Interviewer: A lysine sits on a helix at this site, between a patch of valines and a glutamate. The target is a DUF1320 domain-containing protein from a Planctomycetota bacterium: MAFQRGHALVPSVVRVVQLTGAQDLKNLEATGELNLTDLLVTASDAIFDRLVADGLTPGALANPEVYERAVAFQFLGILAAQGYLDGQETAQSVAERQFELSDRYYEQVRPRVRGGDAPRTATEAMPEVMNVTPTPLLGGRP

The starting binder is a nanobody, numbered sequentially along its chain: QVQLVESGGGLVQVGGSLRLSCVVSGSIFNVAEVGWYRQAPGKRREMVADIDSDGNKVYAGSVKGRFTISRDNAKKTSYLQMNNVKPEDTGVYYCRLDYDYPYWGQGTQVTVSS

How do they meet?

Designer: Structures and outcomes here are all computed, not measured, and may be mistaken. Target Lys26 forms salt bridges with binder Glu33 in CDR1 and Asp50 in CDR2. CDR2 also covers target Ser12, Val14, Val17 and Gln18, while Arg96 in CDR3 pairs with target Glu29. Each variant is made from the best design so far, the template.

Interviewer: Would the Lys57Ile, Val58Met, Arg96Tyr variant be a stronger or weaker candidate?

Designer: Far weaker, the prediction says, with no reliable placement on the target. Tyrosine cannot keep Arg96's salt bridge, and methionine may crowd target Val14 and Val17, where Val58 rested. Lys57 bonded to target Gln18 through backbone. The changes cannot be judged separately.

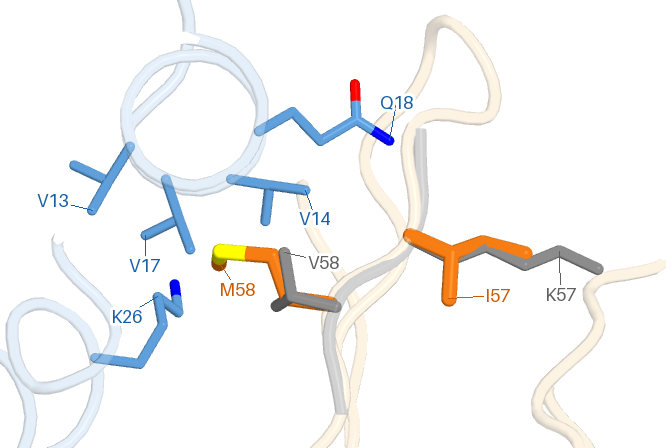
Val58Met and Lys57Ile on the template's pose near target Val14, Val17 and Gln18, with old side chains gray, new ones orange and target residues blue. In every panel, a dashed line is a polar contact in that particular model; the discussion ignores those that don't recur across predictions.

Interviewer: Does predicted binding survive Glu33Asp and Val34Ile intact?

Designer: Yes, and it improves, so this becomes the template. The shorter Asp33 keeps the salt bridge to target Lys26 but gives up a hydrogen bond to the backbone of target Val13. Binder position 34 makes no lasting contact either way. The contacts don't explain the gain.

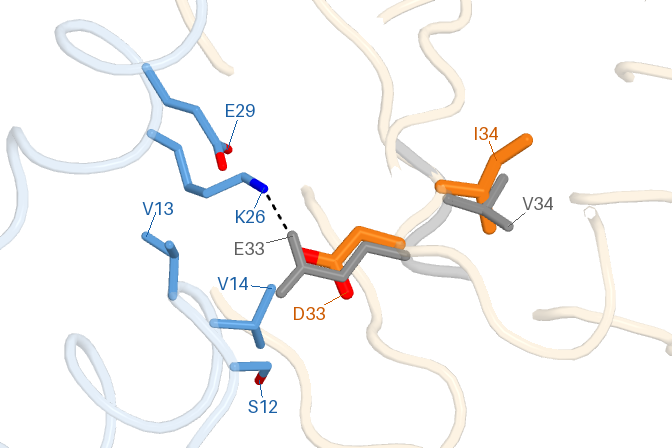
Glu33Asp and Val34Ile near target Val13, Lys26 and Glu29.

Interviewer: Should the Lys57Ile, Asp98His variant bind worse than the template?

Designer: No, it is expected to bind better, and both changes carry forward. In CDR3, Asp98 put a negative charge beside target Glu29; histidine packs against it instead, plausibly easing repulsion. Lys57 only grazed target Val14 and Gln18 in the template, whereas Ile57 regains the backbone hydrogen bond to Gln18. Either could contribute.

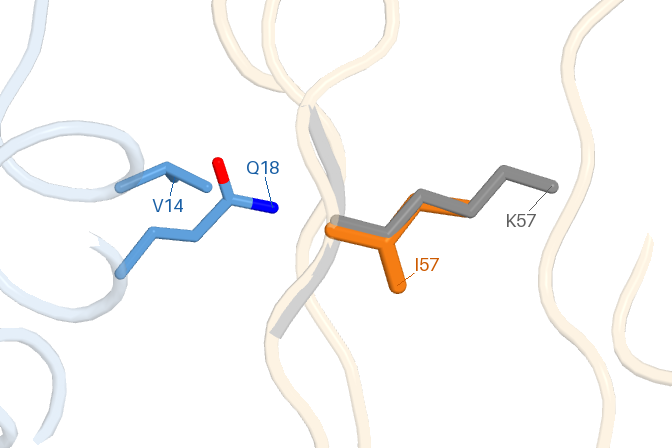
Lys57Ile beside target Val14 and Gln18.

Interviewer: True or false: the Asp52Glu, Asp54Ser variant is predicted to bind less tightly.

Designer: True, far less, and no dependable pose emerges. Binder Asp52 hydrogen-bonded to target Ser12 and lay against Val14, while Asp54 had no stable contact. Glutamate keeps the charge, so its extra length may be the trouble.

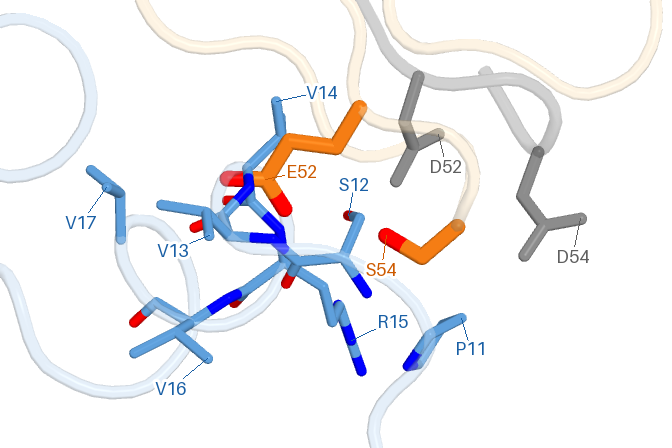
Asp52Glu and Asp54Ser on the template's pose, near target Ser12 and Val14.

Interviewer: Does the Val31Thr, Asp100Tyr variant bind more tightly in the model?

Designer: No, predicted binding is essentially unchanged, so the template stays. Unlike the aspartate, Tyr100 in CDR3 reaches target Thr37 and Asp38, hydrogen-bonding to the latter. Position 31 in CDR1 stays out of steady contact. Extra contacts alone evidently guarantee nothing.

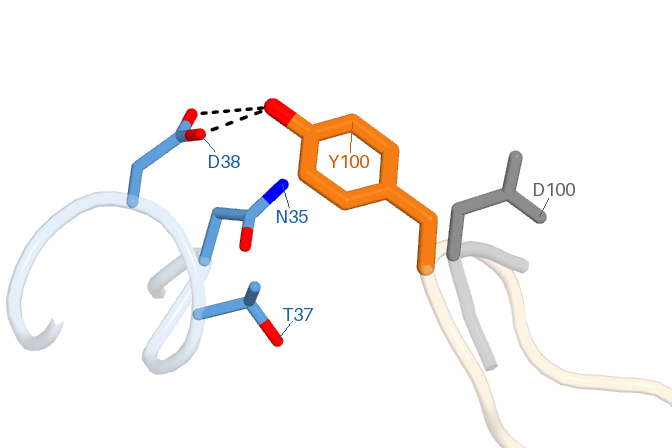
Asp100Tyr with target Asn35, Thr37 and Asp38.

Interviewer: Does the Asp50Gly, Asp52Gly variant lose predicted affinity?

Designer: Yes, a great deal, and its placement becomes uncertain. Glycines have no side chains to pair with target Lys26, bond to Ser12 or cover Val14, and they may also loosen CDR2.

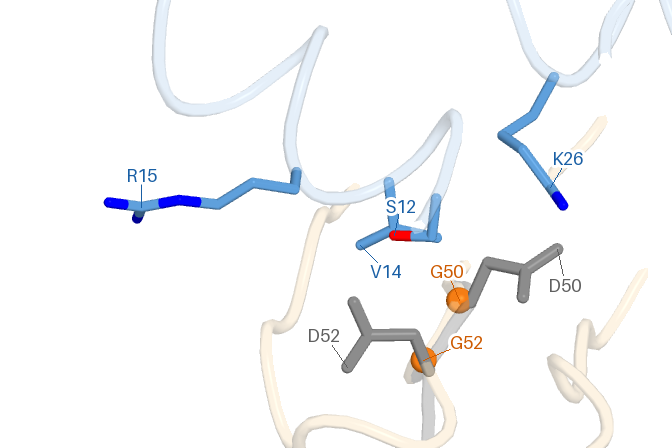
Asp50Gly and Asp52Gly on the template's pose, facing target Ser12, Val14 and Lys26.

Interviewer: Would Asn56Thr with Ile57Leu make a stronger or weaker candidate?

Designer: Much weaker, it seems, with no convincing modelled complex. Both original CDR2 residues met target Gln18, Asn56 by packing and Ile57 through a backbone bond. Altered side-chain branching might reshape that stretch.

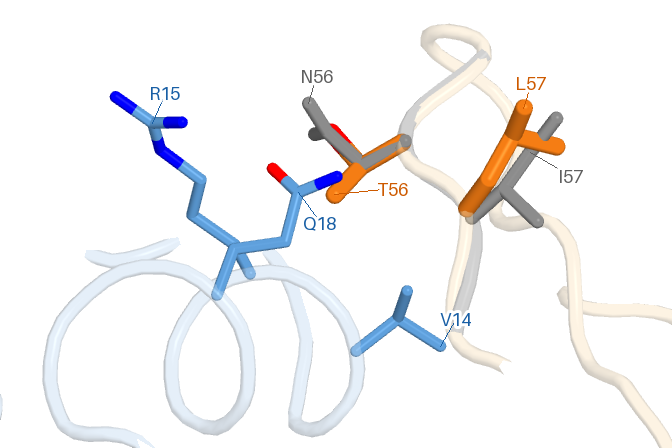
Asn56Thr and Ile57Leu on the template's pose, by target Gln18.

Interviewer: Should the Asp33Lys, Asp54Ser, Asn56Asp variant bind worse?

Designer: Yes, far worse by prediction, and it finds no clear pose. Lysine puts a positive charge where Asp33 paired with target Lys26, so repulsion is a likely cause, though the binder's contact with target Gln18 also acquires a charge.

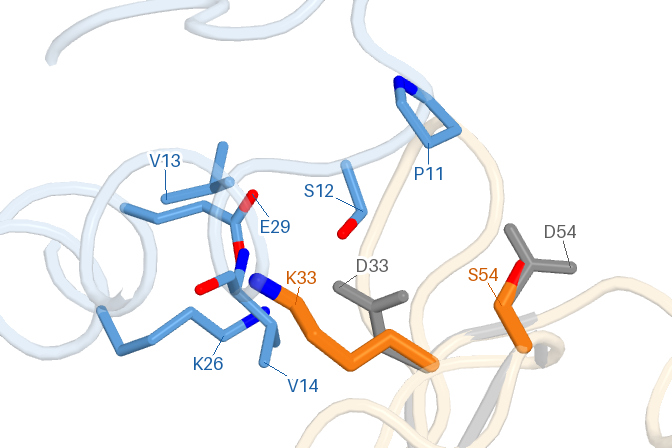
Asp33Lys and Asp54Ser on the template's pose, near target Ser12, Lys26 and Glu29.

Interviewer: True or false: Asp33Gln, Val58Ala and Tyr59His together weaken computed binding.

Designer: True, greatly, leaving no trustworthy structure. Glutamine lacks the charge for target Lys26, and alanine offers less than Val58 to target Val14 and Val17. Both losses may matter; Tyr59 in CDR2 merely brushed target Gln23.

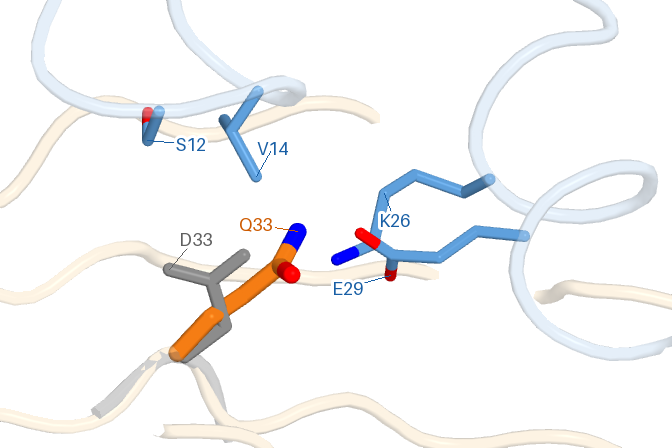
Asp33Gln on the template's pose, near target Lys26 and Glu29.

Interviewer: Is the Asp33Asn, Tyr59Glu variant predicted to bind more tightly?

Designer: No, far more weakly, without a settled pose. Asparagine is nearly aspartate's shape but neutral, which points to the lost salt bridge with target Lys26. The new acid at binder position 59 could also hurt.

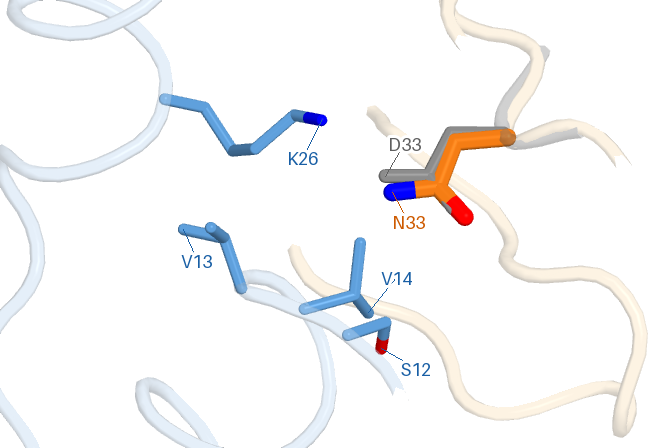
Asp33Asn on the template's pose, near target Val14 and Lys26.

Interviewer: Do Asp50Thr, Asp52Leu and His98Tyr cost modelled affinity?

Designer: Yes, heavily, and the new contacts cannot be read reliably. The changes remove an acid from beside target Lys26 and a hydrogen-bond partner from Ser12, and put a larger ring by Glu29. Any might be responsible.

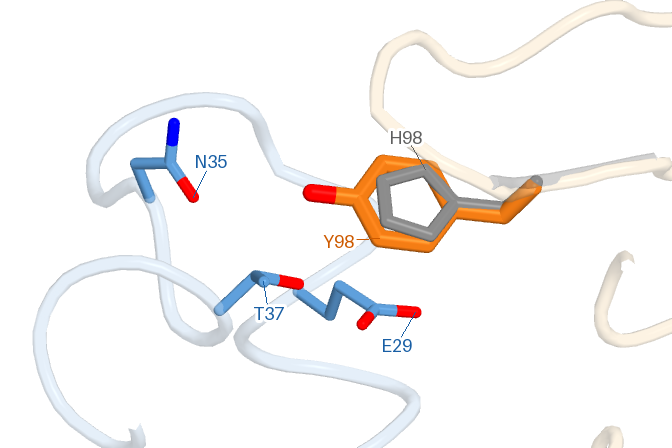
His98Tyr on the template's pose, with target Glu29, Asn35 and Thr37.

Interviewer: Would the Asp33Thr, Tyr59Asn variant be stronger or weaker?

Designer: Weaker, by prediction. Thr33 only skims target Ser12, Val14 and Lys26, with no salt bridge, while Asn59 brushes target Gln23 as tyrosine did. Binder Arg96 also loses its packing with target Ala30, and His98 with target Glu29, suggesting that the disturbance spreads to CDR3.

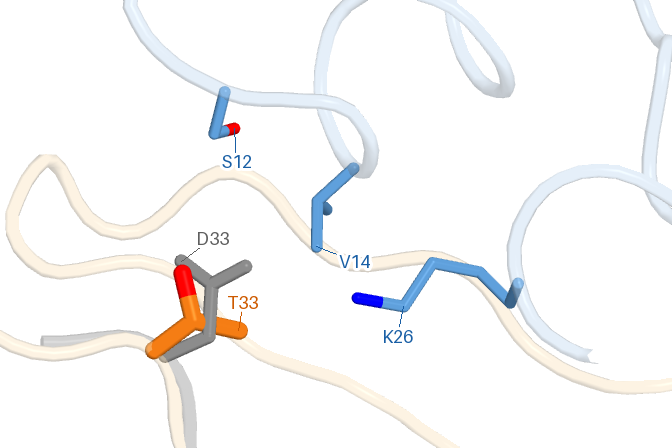
Asp33Thr with target Ser12, Val14 and Lys26.

Interviewer: Does computed binding survive Asp33Tyr, Asp52Ser and Tyr99Val intact?

Designer: No, it weakens sharply, and no firm pose remains. A bulky neutral ring replaces an acid at target Lys26, and serine may not reach Ser12 as Asp52 did. Tyr99 in CDR3 had only glancing contact with target Thr37.

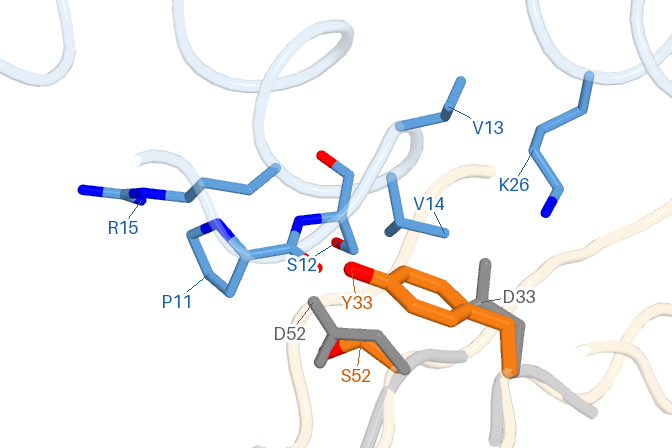
Asp33Tyr and Asp52Ser on the template's pose, near target Ser12, Val14 and Lys26.

Interviewer: Should the Val31Ile, His98Asp variant bind worse than the template?

Designer: Yes, it is expected to. Histidine's packing on target Glu29 gives way to two neighbouring acids again, while binder position 31 still makes no steady contact. That supports the repulsion reading, without isolating it.

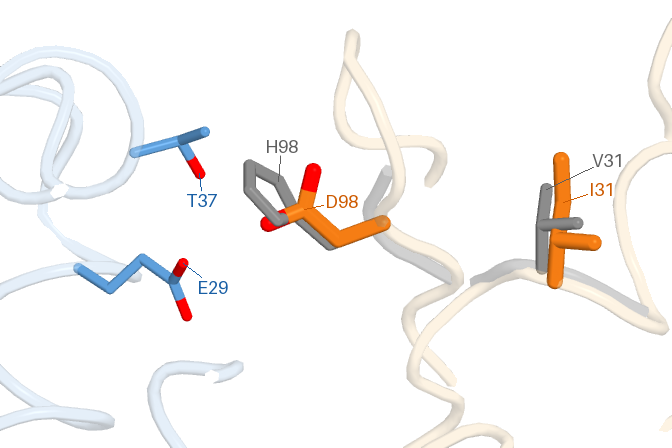
His98Asp and Val31Ile with target Glu29 and Thr37.

Interviewer: True or false: the Asp33Trp, Ile57Phe, Tyr99Phe variant is modelled to bind less tightly.

Designer: True, by a wide margin, with its position unresolved. Tryptophan cannot form the salt bridge to target Lys26 and may be too large. The phenylalanines, at positions that met target Gln18 and grazed Thr37, could share the blame.

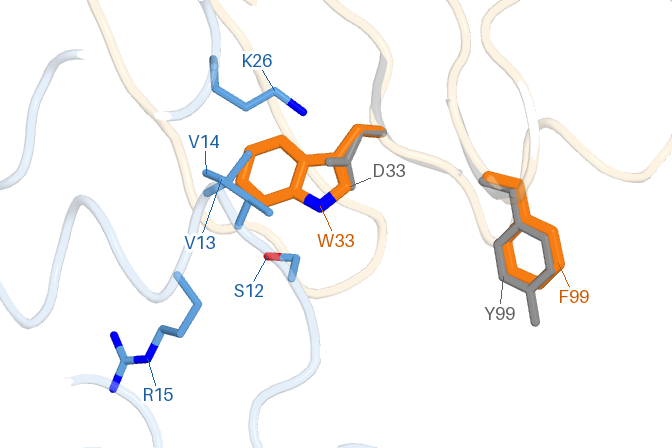
Asp33Trp and Tyr99Phe on the template's pose, with target Ser12, Val14 and Lys26.

Interviewer: Is the Val31Thr, Asp100Tyr, Pro102Gly variant predicted to bind more tightly?

Designer: Yes, and it becomes the template. Where Asp100 had no lasting contact, Tyr100 lies against target Asn35, Thr37 and Asp38, hydrogen-bonding to Asn35 and Asp38. Binder positions 31 and 102 make no steady contact before or after. Only Pro102Gly separates this from the earlier Tyr100 variant, so it makes the difference in this setting, perhaps by freeing CDR3 to seat the ring.

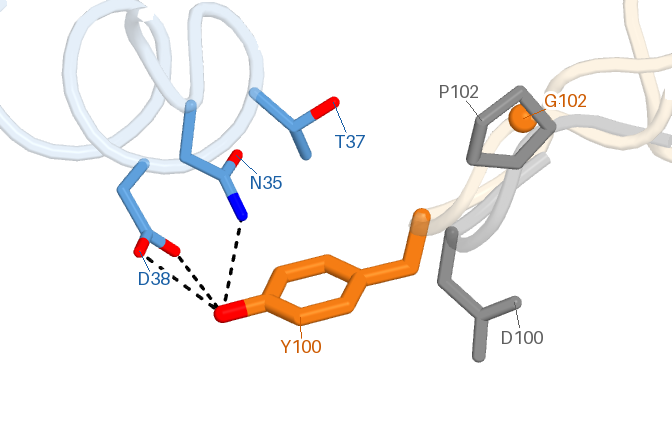
Asp100Tyr and Pro102Gly with target Asn35, Thr37 and Asp38.

Interviewer: Which design is best overall?

Designer: That one, with Val31Thr, Glu33Asp, Val34Ile, Lys57Ile, Asp98His, Asp100Tyr and Pro102Gly. It is predicted to bind far better than the start, with a confidently modelled interface: QVQLVESGGGLVQVGGSLRLSCVVSGSIFNTADIGWYRQAPGKRREMVADIDSDGNIVYAGSVKGRFTISRDNAKKTSYLQMNNVKPEDTGVYYCRLHYYYGYWGQGTQVTVSS

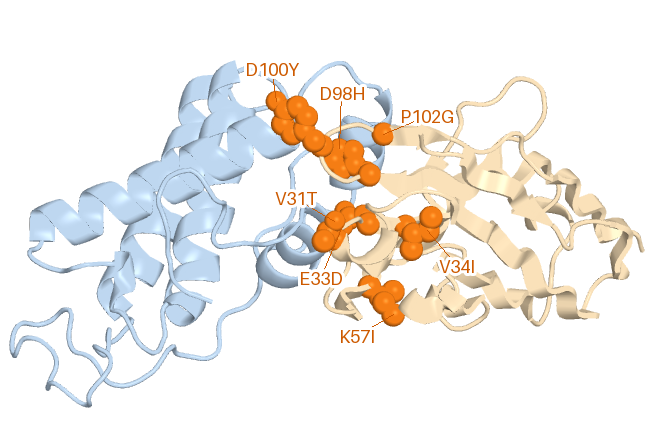
The final complex, target pale blue and binder pale orange, with side chains that differ from the start as orange spheres.

Interviewer: What does this target want from a binder?

Designer: The predictions favor aspartates at binder positions 33 and 50 for target Lys26, and at 52 for target Ser12. They favor keeping Asn56 and Ile57 along target Gln18, and compact, hydrophobic Val58 on the target's valines. Beside target Glu29 they prefer positive Arg96 and a histidine at 98. Tyr100 suits the target's polar Asn35 to Asp38 stretch when Gly102 accompanies it. In the unchanged framework, Tyr37 and Trp104 cover target Ala30, and Met47 meets target Lys26 and Asn27.

They disfavor an acid at binder position 98, a neutral or positive residue at 33, and replacing Asp50 or Asp52, although each of those lessons comes from variants with several changes at once.